Client: The target is a SnoaL-like domain-containing protein from Actinomycetota, and the starting binder is a nanobody.
Target sequence: MTSPTSATELHTTVETYWSSAESRDWTGFAATLAEDVVYDLPQTRERIRGKEAYVRFNKEYPGDWHLRIQRIVADSDQAVTWIHFTVGLEEMYAVTFFTADEEGRITAITDFWPEAYEPPAGREHLVERY
Starting nanobody: QVQLQESGGGLVQPGGSLRLSCAASGSISSSYSMGWYRQAPGKQREPVAISLPLGRTKYAEPVKGRFTISRDNAQNKVYLQMNSLKPEDTAVYYCWLFRILDFIESWGQGTQVTVSS

Folding the sequences together gives this model.
């Protein structure tokens, strides 16, 4: 059974990861990562290896973007987060999976940025649309 | 990569209307968000209206009901119809293009809109 302290520790780490990005605290952001962290973006089939390269990837992201954490689910070595991301009036959600090592540093990140689309015709009787 | 050029600004009396146009050069698809920001003197640039990739539109609260954004993908243009103009709408209006996953943000040069009696 995973210790509540271990799950709490990773929860705090991914919270720090996102809050550091929001504040552009790239030192705090980097401190959450293992040196050999691997970032995967399956939607584009791209991968980044290494802490310095991944920090640079985030530093170079353009625009006056902001994010808020919607949800964190964590155990001792894995977490998933759901964030709300904005640039002006543009908004999107991301779902991000994290794996951590025994020192609590993030070693793997898999990132999904689902795009909104208009719902299909023919199922209006089954759903609310908002 | 994509260059944006605005037109249609000018001087108008309160209550009047203007239509801004933004022409994009290069390849533009419906997968990009396009829209308008504005910057009044001494103020930060603020969003006005956006046309999202799949046709949904959003407006900043001060312009809702008065401004309408539209796109013509065949001509690679986005438009901002501005009705019931107020002095507080006076600003430089910038065309804006953005795609989250592509790390692409482009700005036009701006077009001045002045609302005064």
How does this starting template sit on the target?

Consultant: Both the structures and the binding effects discussed here are computed by a model, not measured. Residues are numbered sequentially along each chain, not by an antibody scheme.

CDR3 does much of the work. The binder's F98, I100, L101 and F103 lie against a largely hydrophobic and aromatic surface that includes the target's F57, Y61, F85, V87, M92 and W113. Around it the target is acidic: binder R99 forms a salt bridge with E115, R56 with E118 and K58 with E91. In CDR1, S33 hydrogen-bonds to target E90. I50 in CDR2 and the framework residue P47 cover L89.

Client: Take a double mutant first, L52I in CDR2 with L101R in CDR3. What happens?

Consultant: Predicted affinity falls, so the template stays as it is. L101 starts out against the target's Q43 and W113, while L52 only grazes E90. In the mutant the model finds no placement it trusts, so there are no new contacts to compare. Putting a charge where a greasy side chain met W113 may be part of the problem, but the pair doesn't separate the two substitutions.

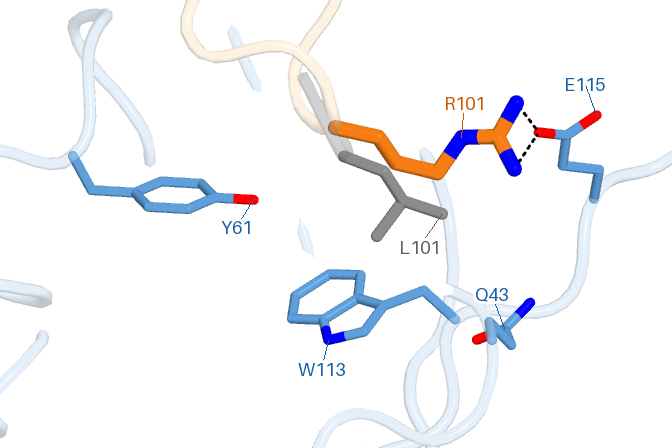
L101R near target residues Q43, Y61, W113 and E115, with the old side chain in gray, the new one in orange and the target in blue. Throughout, dashed lines are the polar contacts of just the one model drawn; the discussion ignores those that don't recur across predictions.

Client: Next, R99K and I104L together, both in CDR3?

Consultant: This mutant is predicted to bind more tightly, and both substitutions carry forward. K99 keeps the salt bridge to the target's E115, as expected when one positive charge replaces another. L104, like I104 before it, makes only slight contact with P62. Nearby, I100 gains contact with target Y61 and loses E90. These small shifts don't show which substitution helps.

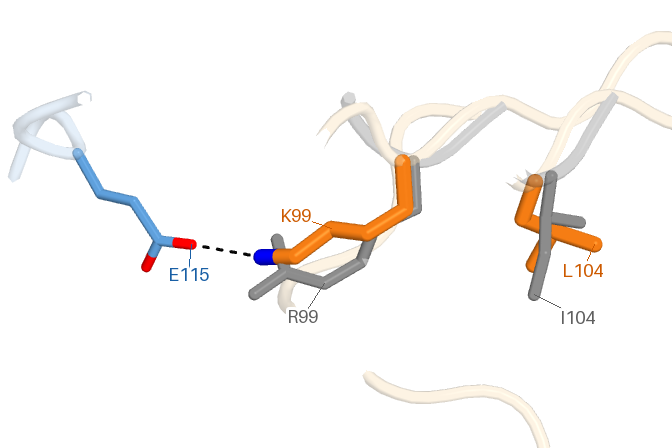
R99K and I104L, with target residue E115.

Client: With K99 and L104 now in the template, what does L104R do?

Consultant: It ranks worse in the predictions, and L104 stays. R104 has no lasting contact with the target, so even the light touch on P62 goes. Binder W96 also loses V87, and the E105 side chain loses its hydrogen bond to the backbone of G63; L54 gaining A116 doesn't make up for this. A likely reason is that a long charged side chain finds no partner beside a proline.

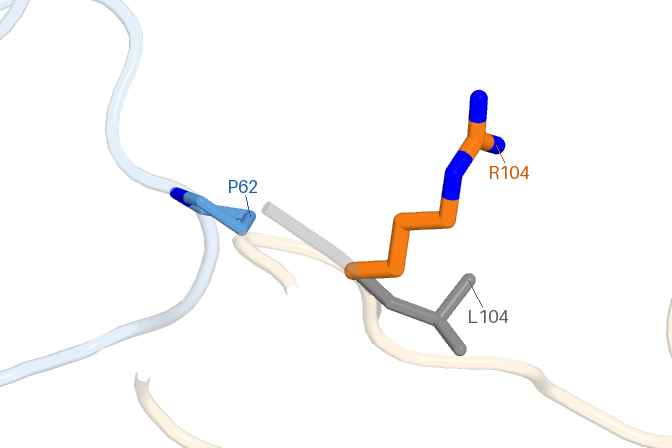
L104R beside target residue P62.

Client: And I100Y with E105F, again in CDR3?

Consultant: Predicted affinity falls by a wide margin, and the template is kept. In the template, I100 nestles among the target's Y61, F85, M92 and W113, while E105 touches P62 and hydrogen-bonds to the backbone of G63. The mutant has no reliable pose. Tyrosine may be too bulky for the place isoleucine fills, and F105 can't replace the charged group of glutamate, but the blame can't be divided between them.

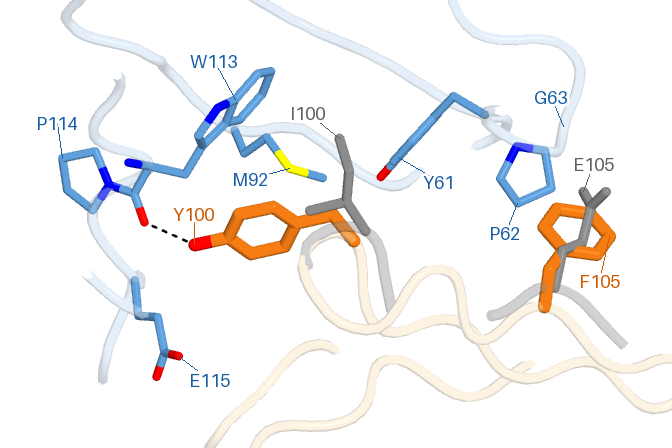
I100Y and E105F, with target residues Y61, P62, G63, M92, W113, P114 and E115.

Client: What about I50R in CDR2, combined with L104I?

Consultant: Predicted affinity is essentially unchanged, so the template stays. R50 still covers target L89 and adds a salt bridge with E90, while I104 has no lasting contact. The whole pose shifts, however: S31 gains a hydrogen bond to E115, but P47 loses G88, L52 loses E90 and K58 loses its packing on L89. The new charge pairing may simply be offset by those losses.

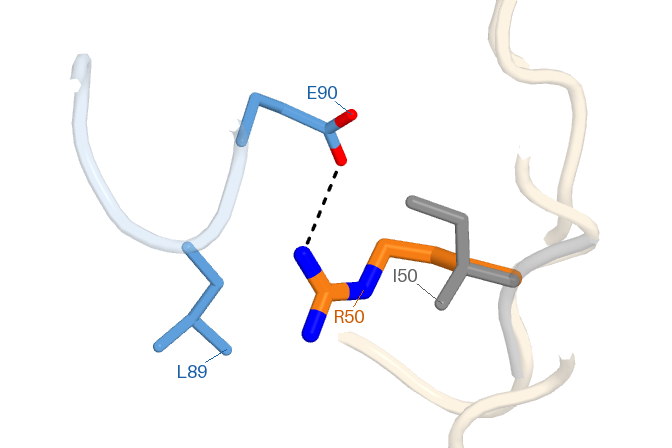
I50R near target residues L89 and E90, with the old binder laid onto the new pose.

Client: How does the mutant S33G, in CDR1, fare?

Consultant: It is predicted to bind far more weakly, so S33 remains. The serine hydrogen-bonds to the target's E90, and glycine has no side chain with which to do so. The model no longer settles on a pose at all. With only one substitution made, the result points to S33 itself, probably through that lost polar contact.

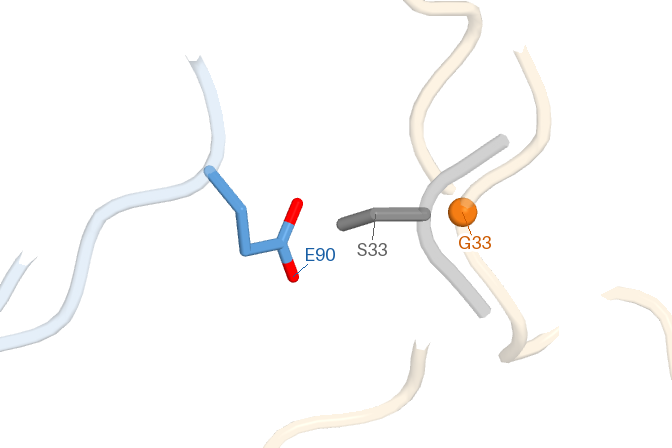
S33G beside target residue E90.

Client: Now Y32D in CDR1 with F98Y in CDR3?

Consultant: The pair ranks worse in the predictions, and neither substitution is kept. Y98 still packs on target V87, and its side chain gains a hydrogen bond to the backbone of P62. Residue 32 has no lasting contact either before or after. The contacts therefore don't explain the drop, though an added negative charge facing an acidic target is a plausible cost.

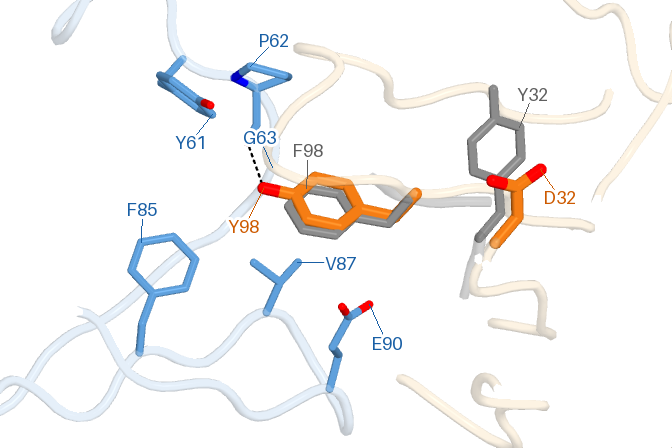
F98Y and Y32D, with target residues Y61, P62, G63, F85, V87 and E90.

Client: What does W96L, at the start of CDR3, do?

Consultant: Predicted affinity drops steeply, and W96 stays. The tryptophan packs on the target's V87; with leucine, no trustworthy pose remains. Leucine is hydrophobic too, so greasiness alone doesn't seem to be enough. The size or aromatic character of tryptophan probably matters.

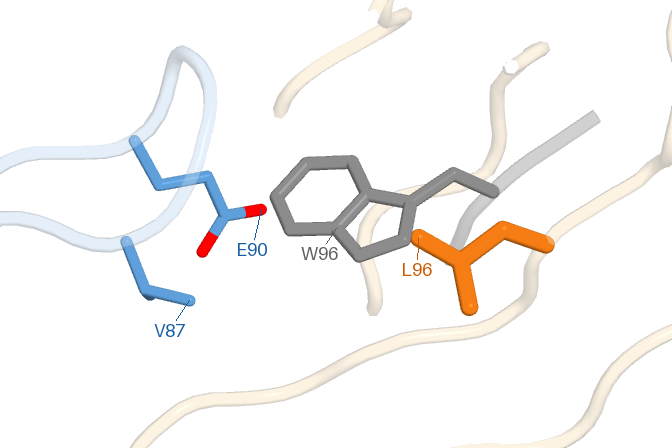
W96L near target residues V87 and E90.

Client: And K58H, in CDR2?

Consultant: Predicted affinity is lower, so K58 is retained. H58 still lies against target L89, but the salt bridge to E91 is gone. Histidine is shorter than lysine and often uncharged, which likely makes it a poorer partner for a glutamate.

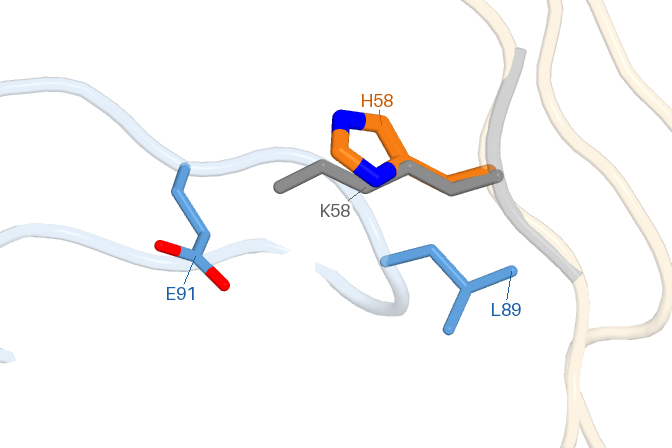
K58H beside target residues L89 and E91.

Client: Back in CDR3, how about W96I with L104M?

Consultant: This mutant ranks worse in the predictions, and the template stands. I96 loses the contact with the target's V87, M104 loses the slight one with P62, and E105 loses its hydrogen bond to the G63 backbone. Isoleucine may be too small to stand in for tryptophan, although M104 could share the blame.

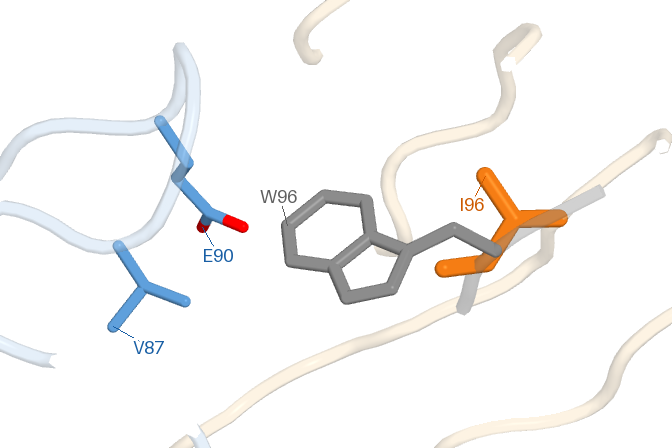
W96I near target residues V87 and E90.

Client: K58 again, this time as K58D?

Consultant: It is predicted to bind more weakly, so the lysine stays. D58 only grazes target L89 and can't form a salt bridge with E91, since both are negative. Further off, I100 loses Y61 and L101 loses Q43. Reversing the charge beside a glutamate is the likely cause.

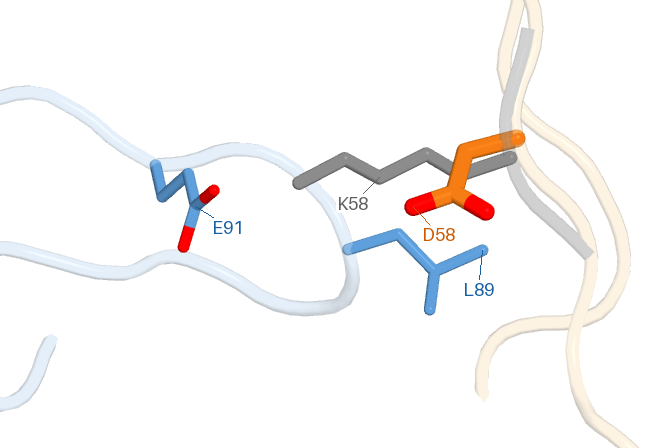
K58D beside target residues L89 and E91.

Client: What does F98Y do on its own?

Consultant: Predicted affinity rises, and Y98 joins the template. The ring keeps its packing on the target's V87, while the side chain adds a hydrogen bond to the backbone of P62, a likely source of the gain. Since F98Y ranks worse when paired with Y32D, that earlier setback appears to come from D32.

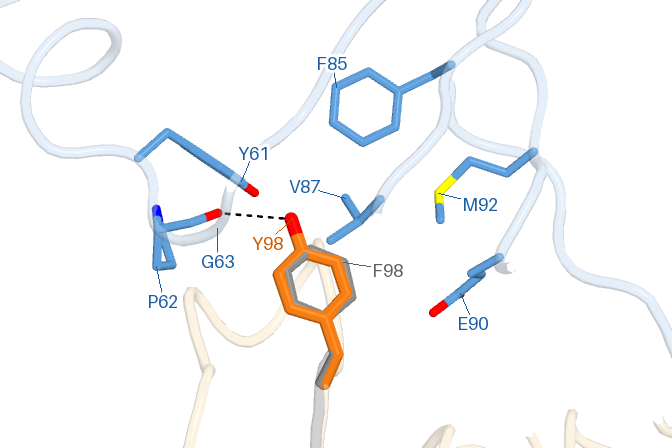
F98Y among target residues Y61, P62, G63, F85, V87, E90 and M92.

Client: From this template, S33D together with Y98W?

Consultant: Predicted affinity falls, and both positions stay as they are. W98 spreads over more of the target, touching F85, V87, E90 and M92, but gives up the hydrogen bond to P62. D33 places a negative charge close to E90, where repulsion is likely. K58 also loses a hydrogen bond to the backbone of L89. Either substitution could be responsible.

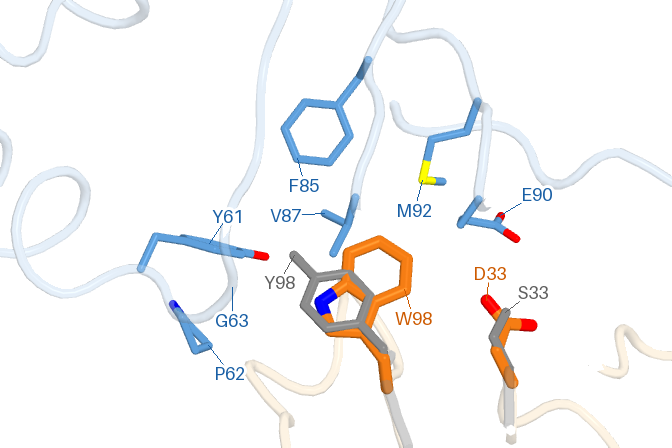
Y98W and S33D, with target residues Y61, P62, G63, F85, V87, E90 and M92.

Client: L54G in CDR2 with I100H in CDR3?

Consultant: The mutant ranks better in the predictions, so G54 and H100 both enter the template. H100 keeps every contact I100 made: its backbone hydrogen bond to target Y61, and packing on Y61, F85, M92 and W113. G54 gives up packing on A116 and Y117 and now only grazes E118. The contacts don't explain the gain, and the two substitutions aren't tested apart.

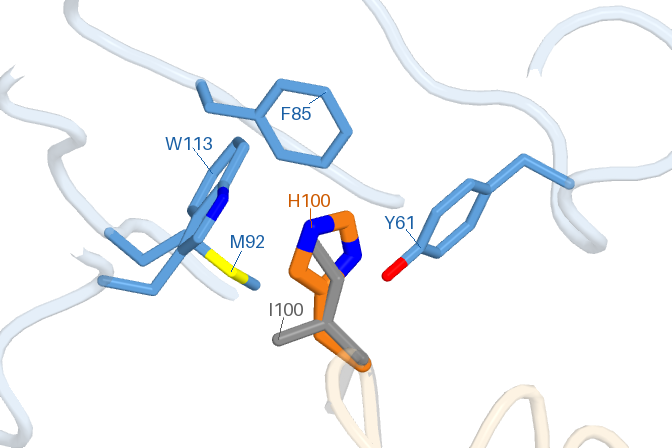
I100H among target residues Y61, F85, M92 and W113.

Client: What if Y98 reverts, as Y98F, alongside D102Y?

Consultant: Predicted affinity is lower, and the template holds. F98 packs on the target's Y61 and V87 but can't make the hydrogen bond to P62. H100 loses its backbone hydrogen bond to Y61 and its contact with F85. Residue 102 has no lasting contact in either form. The missing hydroxyl at 98 fits the drop, though D102Y may contribute.

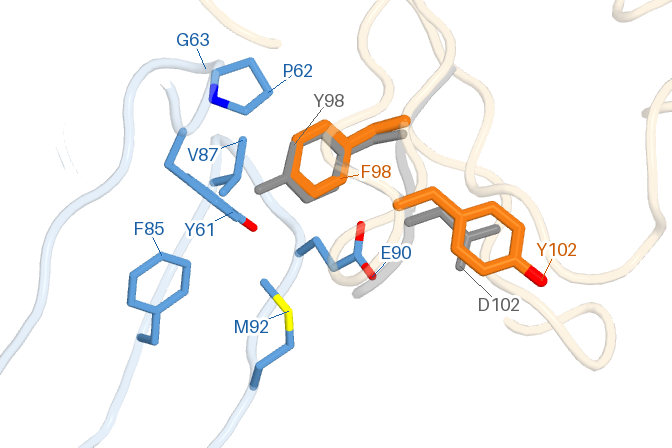
Y98F and D102Y, with target residues Y61, P62, G63, F85, V87, E90 and M92.

Client: S33N in CDR1 with L101F in CDR3?

Consultant: This pair is predicted to bind more weakly, so neither is adopted. N33 keeps the hydrogen bond to target E90. F101 stays on L41 and W113 but trades Q43 for Y61, and its backbone takes up a hydrogen bond to Y61 while H100 loses its own. I50 also loses E90. The bulkier ring may disturb its neighbours, but the pair leaves that unproven.

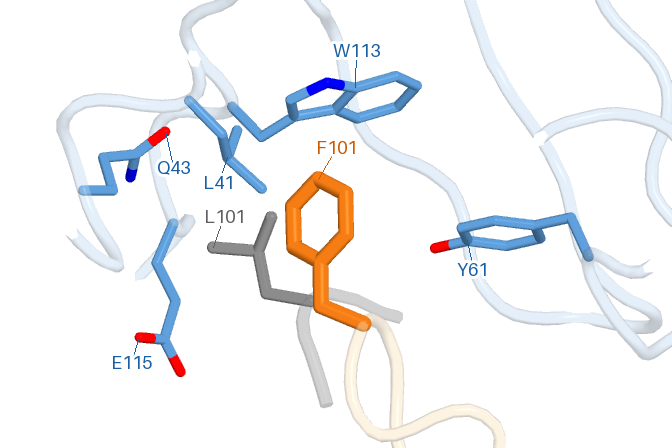
L101F near target residues L41, Q43, Y61, W113 and E115.

Client: And W96V?

Consultant: Predicted affinity falls sharply, and W96 stays. V96 has no lasting contact with the target's V87. Other links go too: R56 loses its salt bridge to E118, while K58 and Y98 lose their hydrogen bonds to the backbones of L89 and P62. A small side chain probably leaves too much space where tryptophan sat.

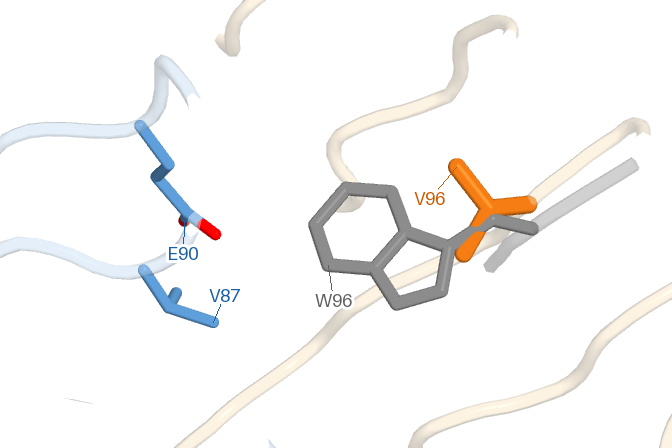
W96V near target residues V87 and E90.

Client: Which design ends up as the overall best?

Consultant: The template with L54G, F98Y, R99K, I100H and I104L, which is predicted to bind far more tightly than the starting nanobody.
Final nanobody: QVQLQESGGGLVQPGGSLRLSCAASGSISSSYSMGWYRQAPGKQREPVAISLPGGRTKYAEPVKGRFTISRDNAQNKVYLQMNSLKPEDTAVYYCWLYKHLDFLESWGQGTQVTVSS

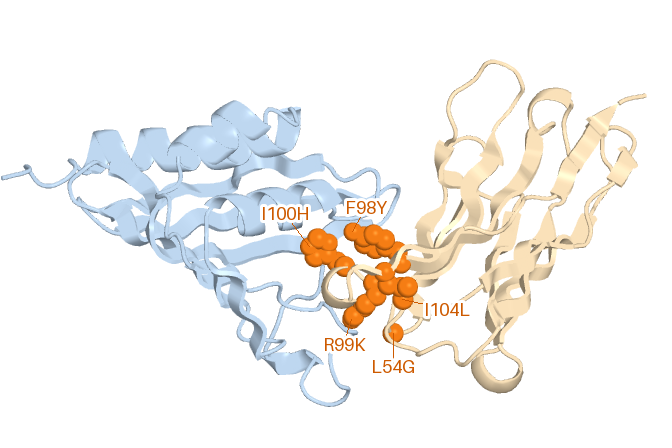
The whole final complex, with the target in pale blue, the binder in pale orange and the side chains that differ from the start as orange spheres.

Client: So what does this target want from a binder?

Consultant: The predictions favor a large aromatic anchor at 96 against the target's V87: leucine and valine each fail badly there alone, and isoleucine does no better in a pair. They favor lysine at 58, facing E91, over histidine or aspartate. Position 33 wants a small polar side chain near E90. Glycine is clearly poor, while aspartate and asparagine are tested only in losing pairs.

At 98, tyrosine is the best supported choice, combining packing on V87 with a hydrogen bond to P62's backbone. A positive charge at 99 suits E115, and lysine serves at least as well as arginine as far as its pair shows. Position 100 sits among Y61, F85, M92 and W113; histidine and isoleucine both fit, whereas tyrosine appears in a pair that fails badly. Leucine at 101 is the safest choice, with arginine and phenylalanine both in weaker pairs.

Avoid arginine at 104, and be wary of added negative charge in CDR1, since this face of the target is already acidic. A new salt bridge isn't automatically a gain either: I50R makes one with E90, yet its pair ranks no better.